The target is UPF0102 protein CAY53_06025 from Desulfobulbus oralis.

Target sequence: MKKPDSRAAGRAGEAAAVRYLQAKGYKILARNFYRAFAEVDIIAQDRDTLVFVEVKARSSARYGSPAEAVTAAKRLRLSKIALEYMMQAGLEQCPARFDVIAVQLDHEGHAMHLEQIENAFETAI

Starting nanobody, numbered sequentially along the chain: QVQLQESGGGLVQAGGSLRLSCAASGSIVRIQAMGWYRQAPGKEREQVAGISDNGNTYYADSVKGRFTISRDNDTVYLQMNSLKPEDTAVYYCAALARPPGWSGGVTEYWGQGTQVTVSS

Predicted complex (target, then binder):
């Protein structure tokens, strides 16, 4: 079997995360929000809170360690792009958090295991 | 394992109605959400409607006001009214459930799909 395409696995993982968030009642506001060489995979709303989501998709049996994989530099970039989104949307005063969704995919791109880690890292904002 | 079985697809004239159903069976502890997805040839699969275990619902903008999702225990239904040719697709039932014995997380289960064809 050919090694999975990392872009295809990333898209499948993001799609699984969107399905999960929608099933939980979140409103999906944006996907793949890109600014200044930084990207937020999913921007969603959980009641009154904006949720900026990093999706970590794997086709292996191992769960990721989401909080340990995000460097201080990446956290700063994500905080800046989150603030840019909030300013554009007029939501500067809205509560916000950063979550990680870890997804283990099967070969069909379905979630064998999916887990949301709320407030996975702190930000400067 | 959880198995999902769809029924109710078929051929219908534009403006007509169909009702899809999906029954979940197998080693089910609790189904946290169920929903309907569709995939037309050459397109990516998209969510049509969903319903959570607390009764909250979701609808794609393209189907709001025409489709209604409902749930009775481990069976989910999709009432499709005012059907259009662009609704033609394979419709898939999906469920999010935690397998027995797991401490966290969910598994995503899918049905085999049922064809809906809307002719003009």
């Amino acid at each position: 079997m050919k090694k999975p395409d990392s872009r295809a696995a990333g898209r499948a993982g993001e799609a699984a995360a969107v399905r999960y968030l929608q099933a939980k009642g979140y409103k999906i506001l944006a996907r793949n929000f890109y600014r200044a060489f930084a990207e937020v995979d999913i921007i969603a709303q959980d009641r009154d809170t904006l949720v900026f989501v990093e999706v970590k998709a794997r086709s292996s049996a191992r769960y990721g360690s989401p909080a340990e994989a995000v460097t201080a530099a990446k956290r700063l970039r994500l905080s800046k792009i989150a603030l840019e989104y909030m300013m554009q949307a007029g939501l500067e005063q809205c509560p916000a958090r950063f979550d990680v969704i870890a997804v283990q995919l099967d070969h069909e791109g379905h979630a064998m295991h999916l887990e949301q880690i709320e407030n996975a890292f702190e930000t400067a904002i | 394992q959880v198995q999902l079985q769809e029924s109710g697809g078929g051929l219908v004239q534009a403006g007509g109605s169909l009702r899809l159903s999906c029954a979940a069976s197998g080693s089910i502890v609790r189904i946290q959400a169920m929903g309907w997805y569709r995939q037309a040839p050459g397109k990516e699969r998209e969510q049509v409607a969903g319903i959570s275990d607390n009764g909250n619902t979701y609808y794609a903008d393209s189907v709001k006001g025409r489709f209604t999702i409902s749930r009775d225990n481990d069976t989910v239904y999709l009432q499709m009214n005012s059907l259009k040719p662009e609704d033609t697709a394979v419709y898939y039932c999906a469920a999010l459930a935690r397998p027995p014995g797991w401490s966290g997380g969910v598994t995503e289960y899918w049905g085999q799909g049922t064809q809906v064809t809307v002719s003009s």

Every structure and change in binding described here is a computed prediction, not a measurement.

The first mutant is V106R, in the binder's CDR3. V106 rests against target Y20 and forms a backbone-to-backbone hydrogen bond with target L114. The mutant is predicted to bind far worse, with no reliable placement on the target. A long, charged arginine probably suits this snug, hydrophobic spot poorly.

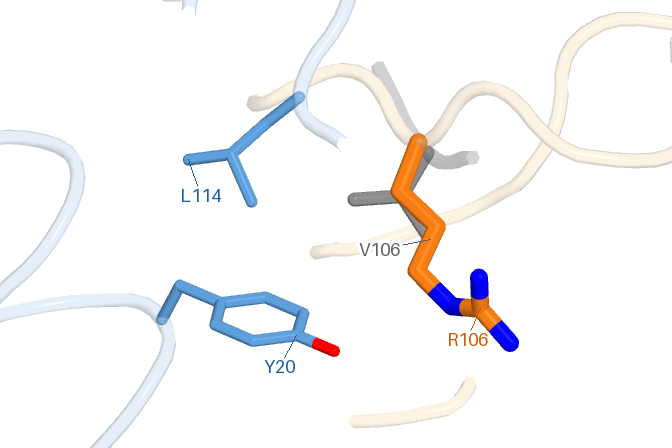
V106R overlaid on the earlier pose near target Y20 and L114, with the old side chain gray, the new one orange and target residues blue. Only one of the repeated predictions is pictured each time, with dashes for its possible hydrogen bonds; the text goes by what most predictions agree on, which may be fewer bonds.

G105Y changes the neighboring CDR3 residue, a glycine that only grazes H113, L114 and E115 on a target strand. Predicted binding falls sharply, and no trustworthy complex emerges. Sparse contact need not mean free space: there may be no room here for an aromatic ring.

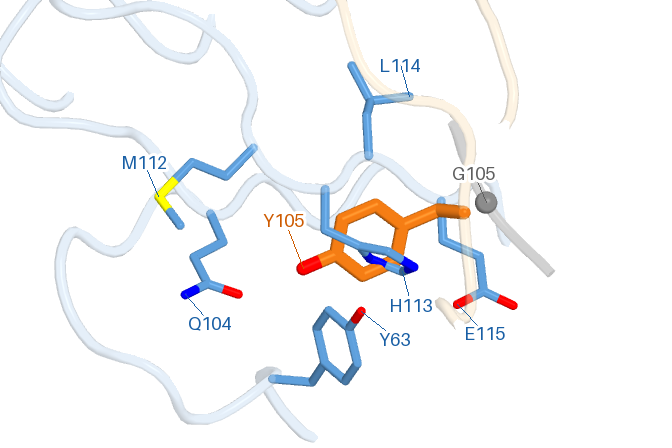
G105Y overlaid on the earlier pose, with target Y63, Q104 and M112 through E115.

Also in CDR3, T107 lies against target M112 and hydrogen-bonds to its backbone. With T107I, the nanobody is predicted to bind much worse, and its position becomes uncertain. Isoleucine keeps threonine's branched shape but is larger and lacks the hydroxyl, so losing that hydrogen bond is a likely cost.

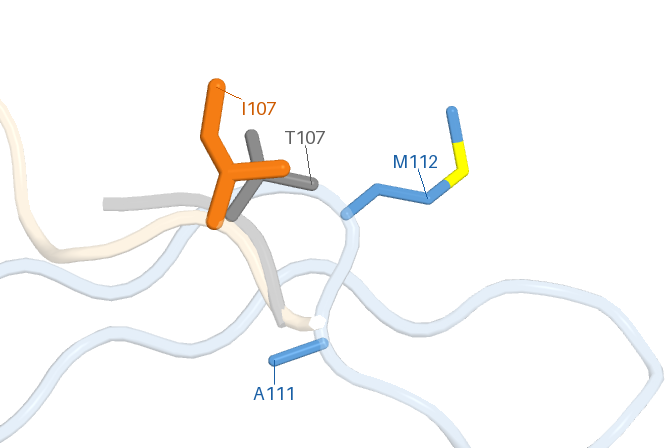
T107I overlaid on the earlier pose, beside target A111 and M112.

A33I moves to CDR1, where A33 meets A23 on a target helix. This mutant is predicted to bind far worse and has no dependable pose. Two alanines let the surfaces approach closely, and a bulkier side chain may hold them apart.

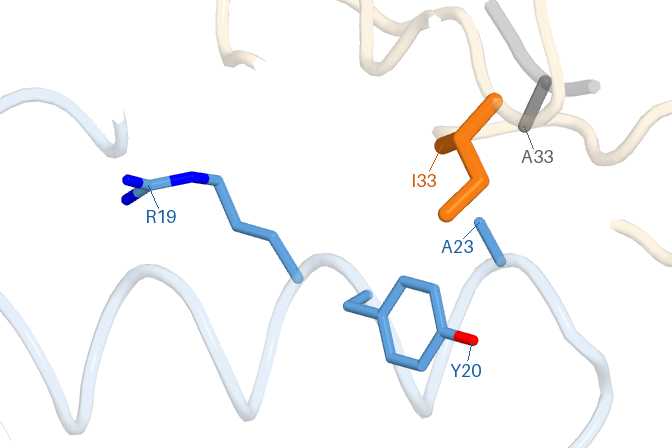
A33I with target R19, Y20 and A23.

G105L puts leucine in place of the binder glycine that skims target H113 through E115. The prediction is much weaker binding, without a well-defined complex. Leucine's failure, like tyrosine's, suggests that size is the trouble rather than the ring itself.

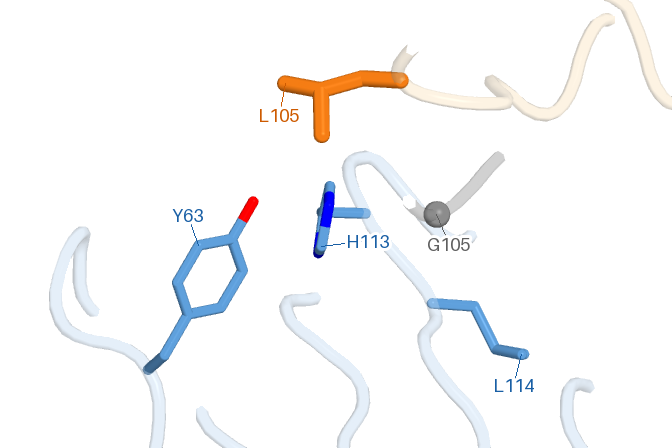
G105L overlaid on the earlier pose, near target Y63, H113 and L114.

In CDR2, Y58K replaces a tyrosine that hydrogen-bonds to target Q22. It is predicted to bind worse, though the drop is smaller than for the preceding mutants. The pose is again uncertain. Lysine can donate hydrogen bonds, but its flexible chain may be a poor substitute for a flat ring beside Q22.

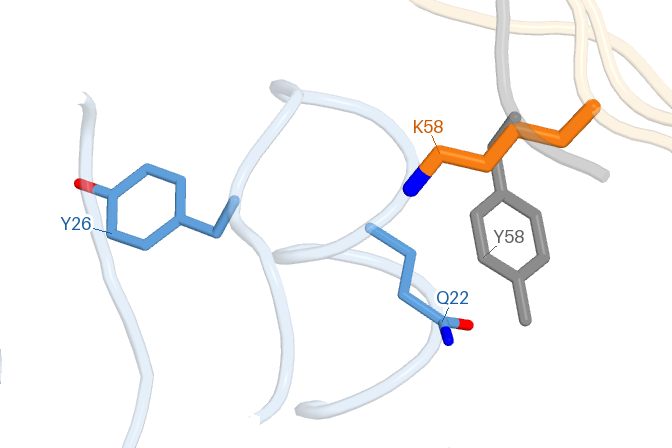
Y58K with target Q22 and Y26.

T107L returns to the binder threonine that touches target M112 and bonds to its backbone. Computed binding is far worse, and the nanobody cannot be placed with confidence. Two differently shaped hydrophobic residues have now failed here, pointing to a need for the hydroxyl, the small size, or both.

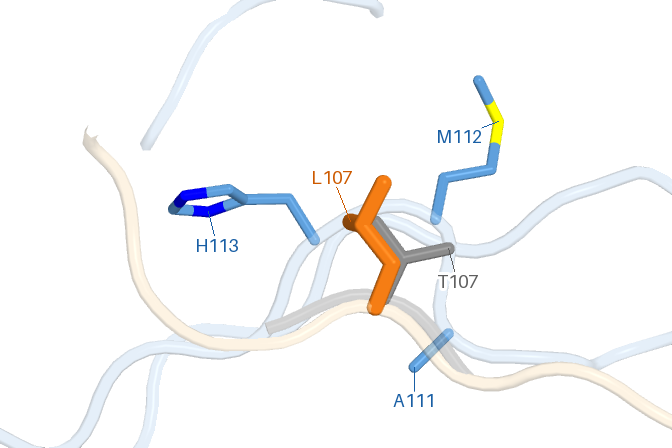
T107L overlaid on the earlier pose, with target A111, M112 and H113.

N56R alters a CDR2 asparagine that has no consistent contact with the target. The mutant is predicted to bind better and becomes the best design so far. R56 forms a salt bridge with target D46 and lies against target R47. Elsewhere, binder Q32 gains a hydrogen bond to target K24, and binder S52 settles against that same lysine. Arginine's reach to D46 probably helps enough to outweigh having R47's positive charge so close.

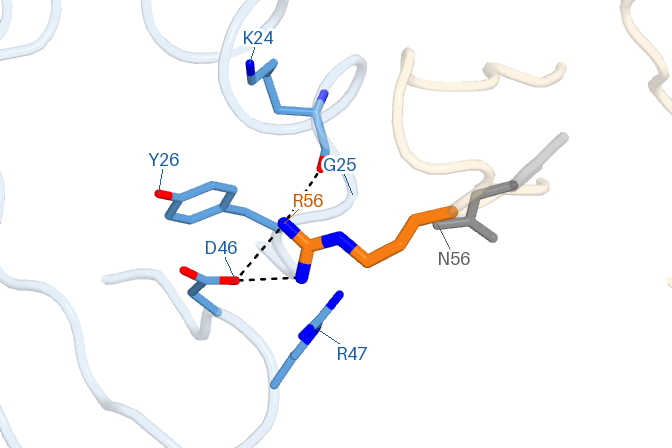
N56R with target K24, G25, Y26, D46 and R47.

With R56 carried forward, the next swap is E108G in CDR3. E108 makes a salt bridge with target R19, sits against target A111, and hydrogen-bonds to the A111 backbone through both its side chain and its own backbone. The mutant is predicted to bind far worse than the best design so far, with no credible pose. Glycine removes all of those side-chain interactions and may also loosen the loop.

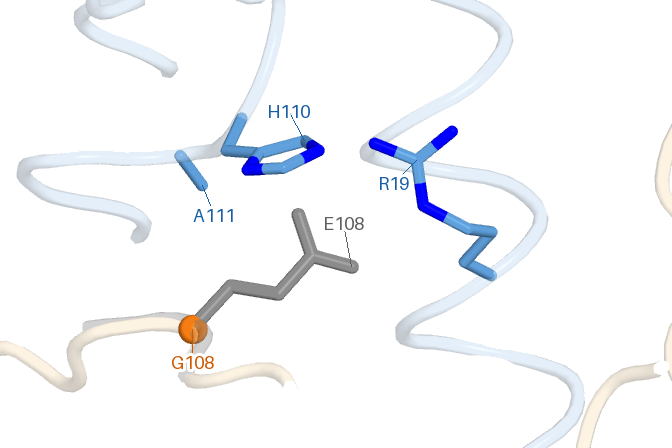
E108G overlaid on the earlier pose, near target R19, H110 and A111.

G105L is now tried alongside R56, with the binder glycine still only brushing target H113 through E115. Once more, predicted binding is much worse and the placement unreliable. The gain in CDR2 does not appear to offset a large side chain at this point in CDR3.

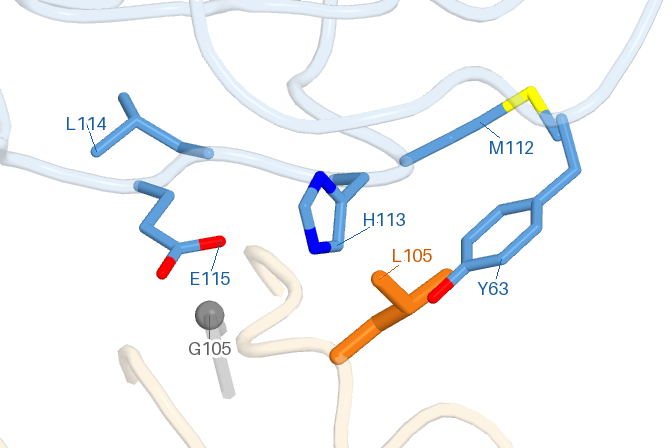
G105L overlaid on the earlier pose, with target Y63 and M112 through E115.

Q32E changes the CDR1 glutamine that has been hydrogen-bonding to target K24 since R56 arrived. Binding is predicted to improve, so the best design so far now carries Q32E+N56R. E32 forms a salt bridge with K24, and binder D53 gains one to the same lysine. Glutamate is nearly the shape of glutamine, so it likely adds charge attraction with little need for extra room.

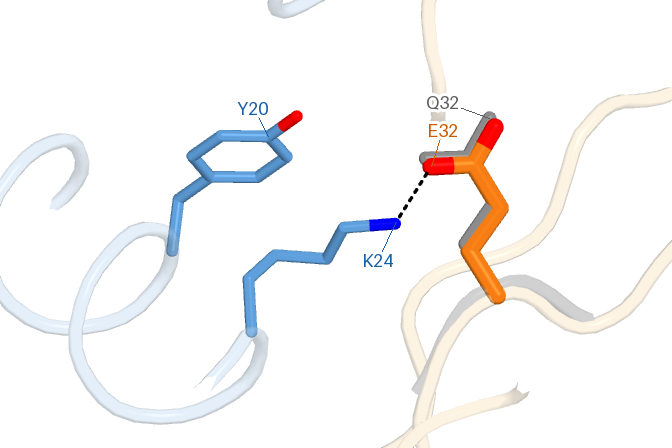
Q32E with target Y20 and K24.

E108I substitutes isoleucine for the binder glutamate that pairs with target R19 and bonds to the backbone of target A111. This mutant is predicted to bind much worse, and its docking is unresolved. Since neither glycine nor a hydrophobic side chain serves, glutamate's charge and hydrogen bonding are probably what matter.

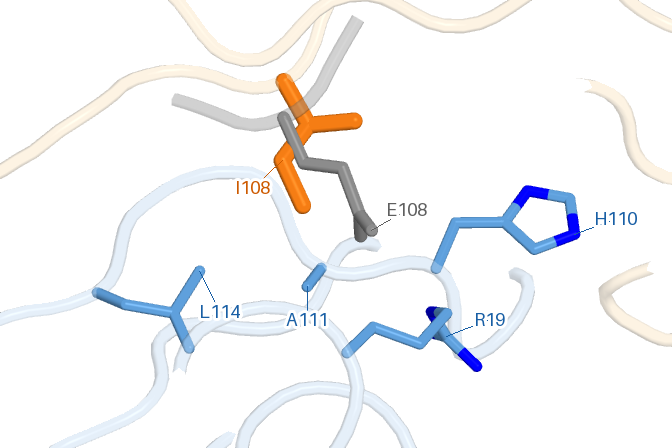
E108I with target R19, H110, A111 and L114.

G105N offers a modest polar side chain where the binder glycine makes glancing contact with target H113 through E115. Predicted binding drops steeply, and no convincing pose is found. Polarity does not rescue the position, which fits a limit on space, although a need for backbone flexibility could also contribute.

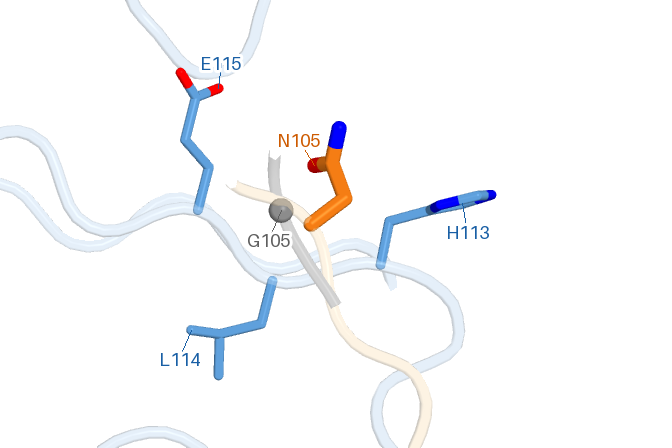
G105N with target H113, L114 and E115.

L96F swaps a CDR3 leucine that leans on target Y20. The mutant is predicted to bind better, and F96 joins E32 and R56 in the best design so far. The ring contacts target R19 and A23 as well as Y20. Binder E32 gains a hydrogen bond to Y20 and binder E108 now touches target H110, while binder D53 loses its salt bridge with K24. Broader coverage of the helix face probably more than repays that loss.

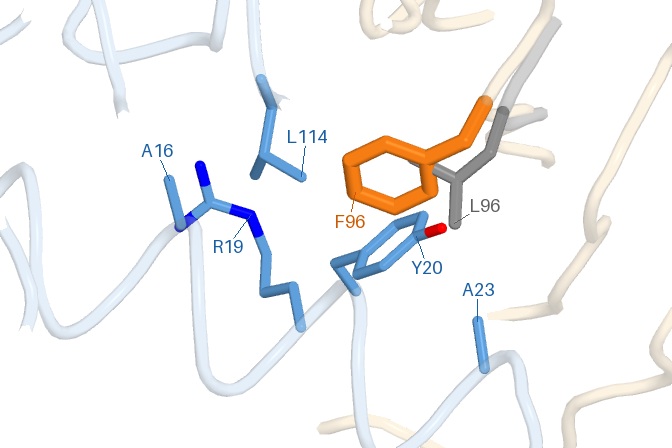
L96F with target A16, R19, Y20, A23 and L114.

G105A adds a single methyl group to the binder glycine that lightly touches target H113 through E115. It is predicted to bind about as well as the best design so far, which keeps its glycine. A105 fits against H113 without a clear benefit. Tolerance of alanine suggests that the larger residues failed mainly through bulk, rather than through a strict need for glycine.

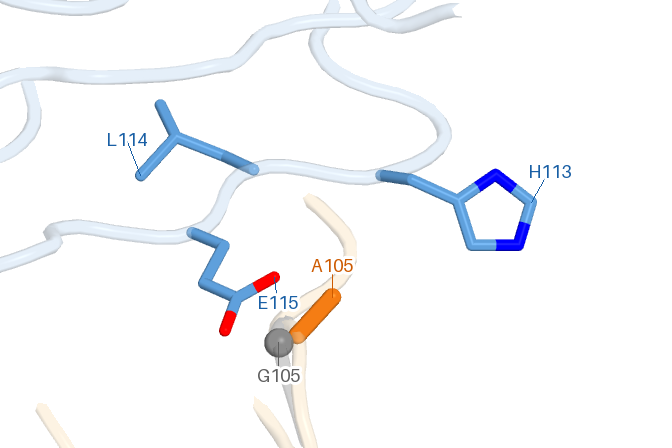
G105A with target H113, L114 and E115.

The best design overall is Q32E+N56R+L96F. It is predicted to bind far better than the starting nanobody, and its interface is modelled with confidence.

Final sequence: QVQLQESGGGLVQAGGSLRLSCAASGSIVRIEAMGWYRQAPGKEREQVAGISDNGRTYYADSVKGRFTISRDNDTVYLQMNSLKPEDTAVYYCAAFARPPGWSGGVTEYWGQGTQVTVSS

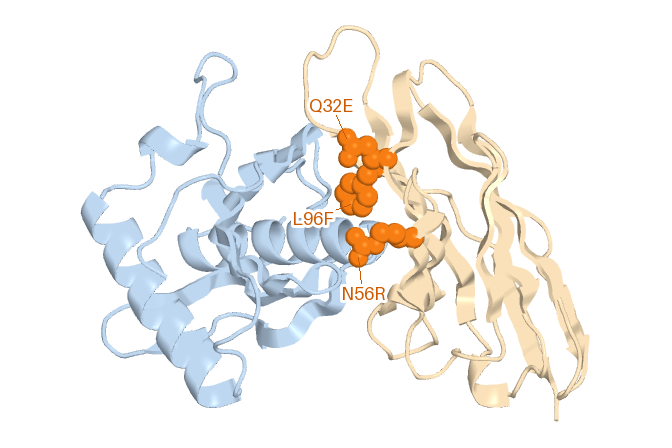
The whole final complex, with the target pale blue, the binder pale orange and the side chains that differ from the start shown as orange spheres.

The predictions favor a binder that holds two neighboring parts of this target: the stretch from H110 to L114 and the helix face from R19 to K24. Along the first, CDR3 appears to need a very small residue at 105, a compact hydrophobic valine at 106, threonine at 107 for the target M112 backbone, and glutamate at 108 for target R19 and A111. Binder W102 and W110 flank this stretch, against target H113 and H110 respectively, but were not varied.

On the helix, the predictions favor an aromatic ring at binder 96 across target R19, Y20 and A23, a small residue at 33 opposite A23, and tyrosine at 58, which in the final design rests against Q22. At the edge of the site they favor complementary charges: glutamate at binder 32 for target K24, and arginine at 56 for target D46. In the final design that arginine also hydrogen-bonds to the backbone of target G25.

They disfavor bulk at binder 33, side chains larger than alanine at 105, arginine at 106, lysine at 58, and giving up the polar groups at 107 and 108. The predicted gains come from leaving that closely fitted part of CDR3 intact while extending contacts and matching charges around it.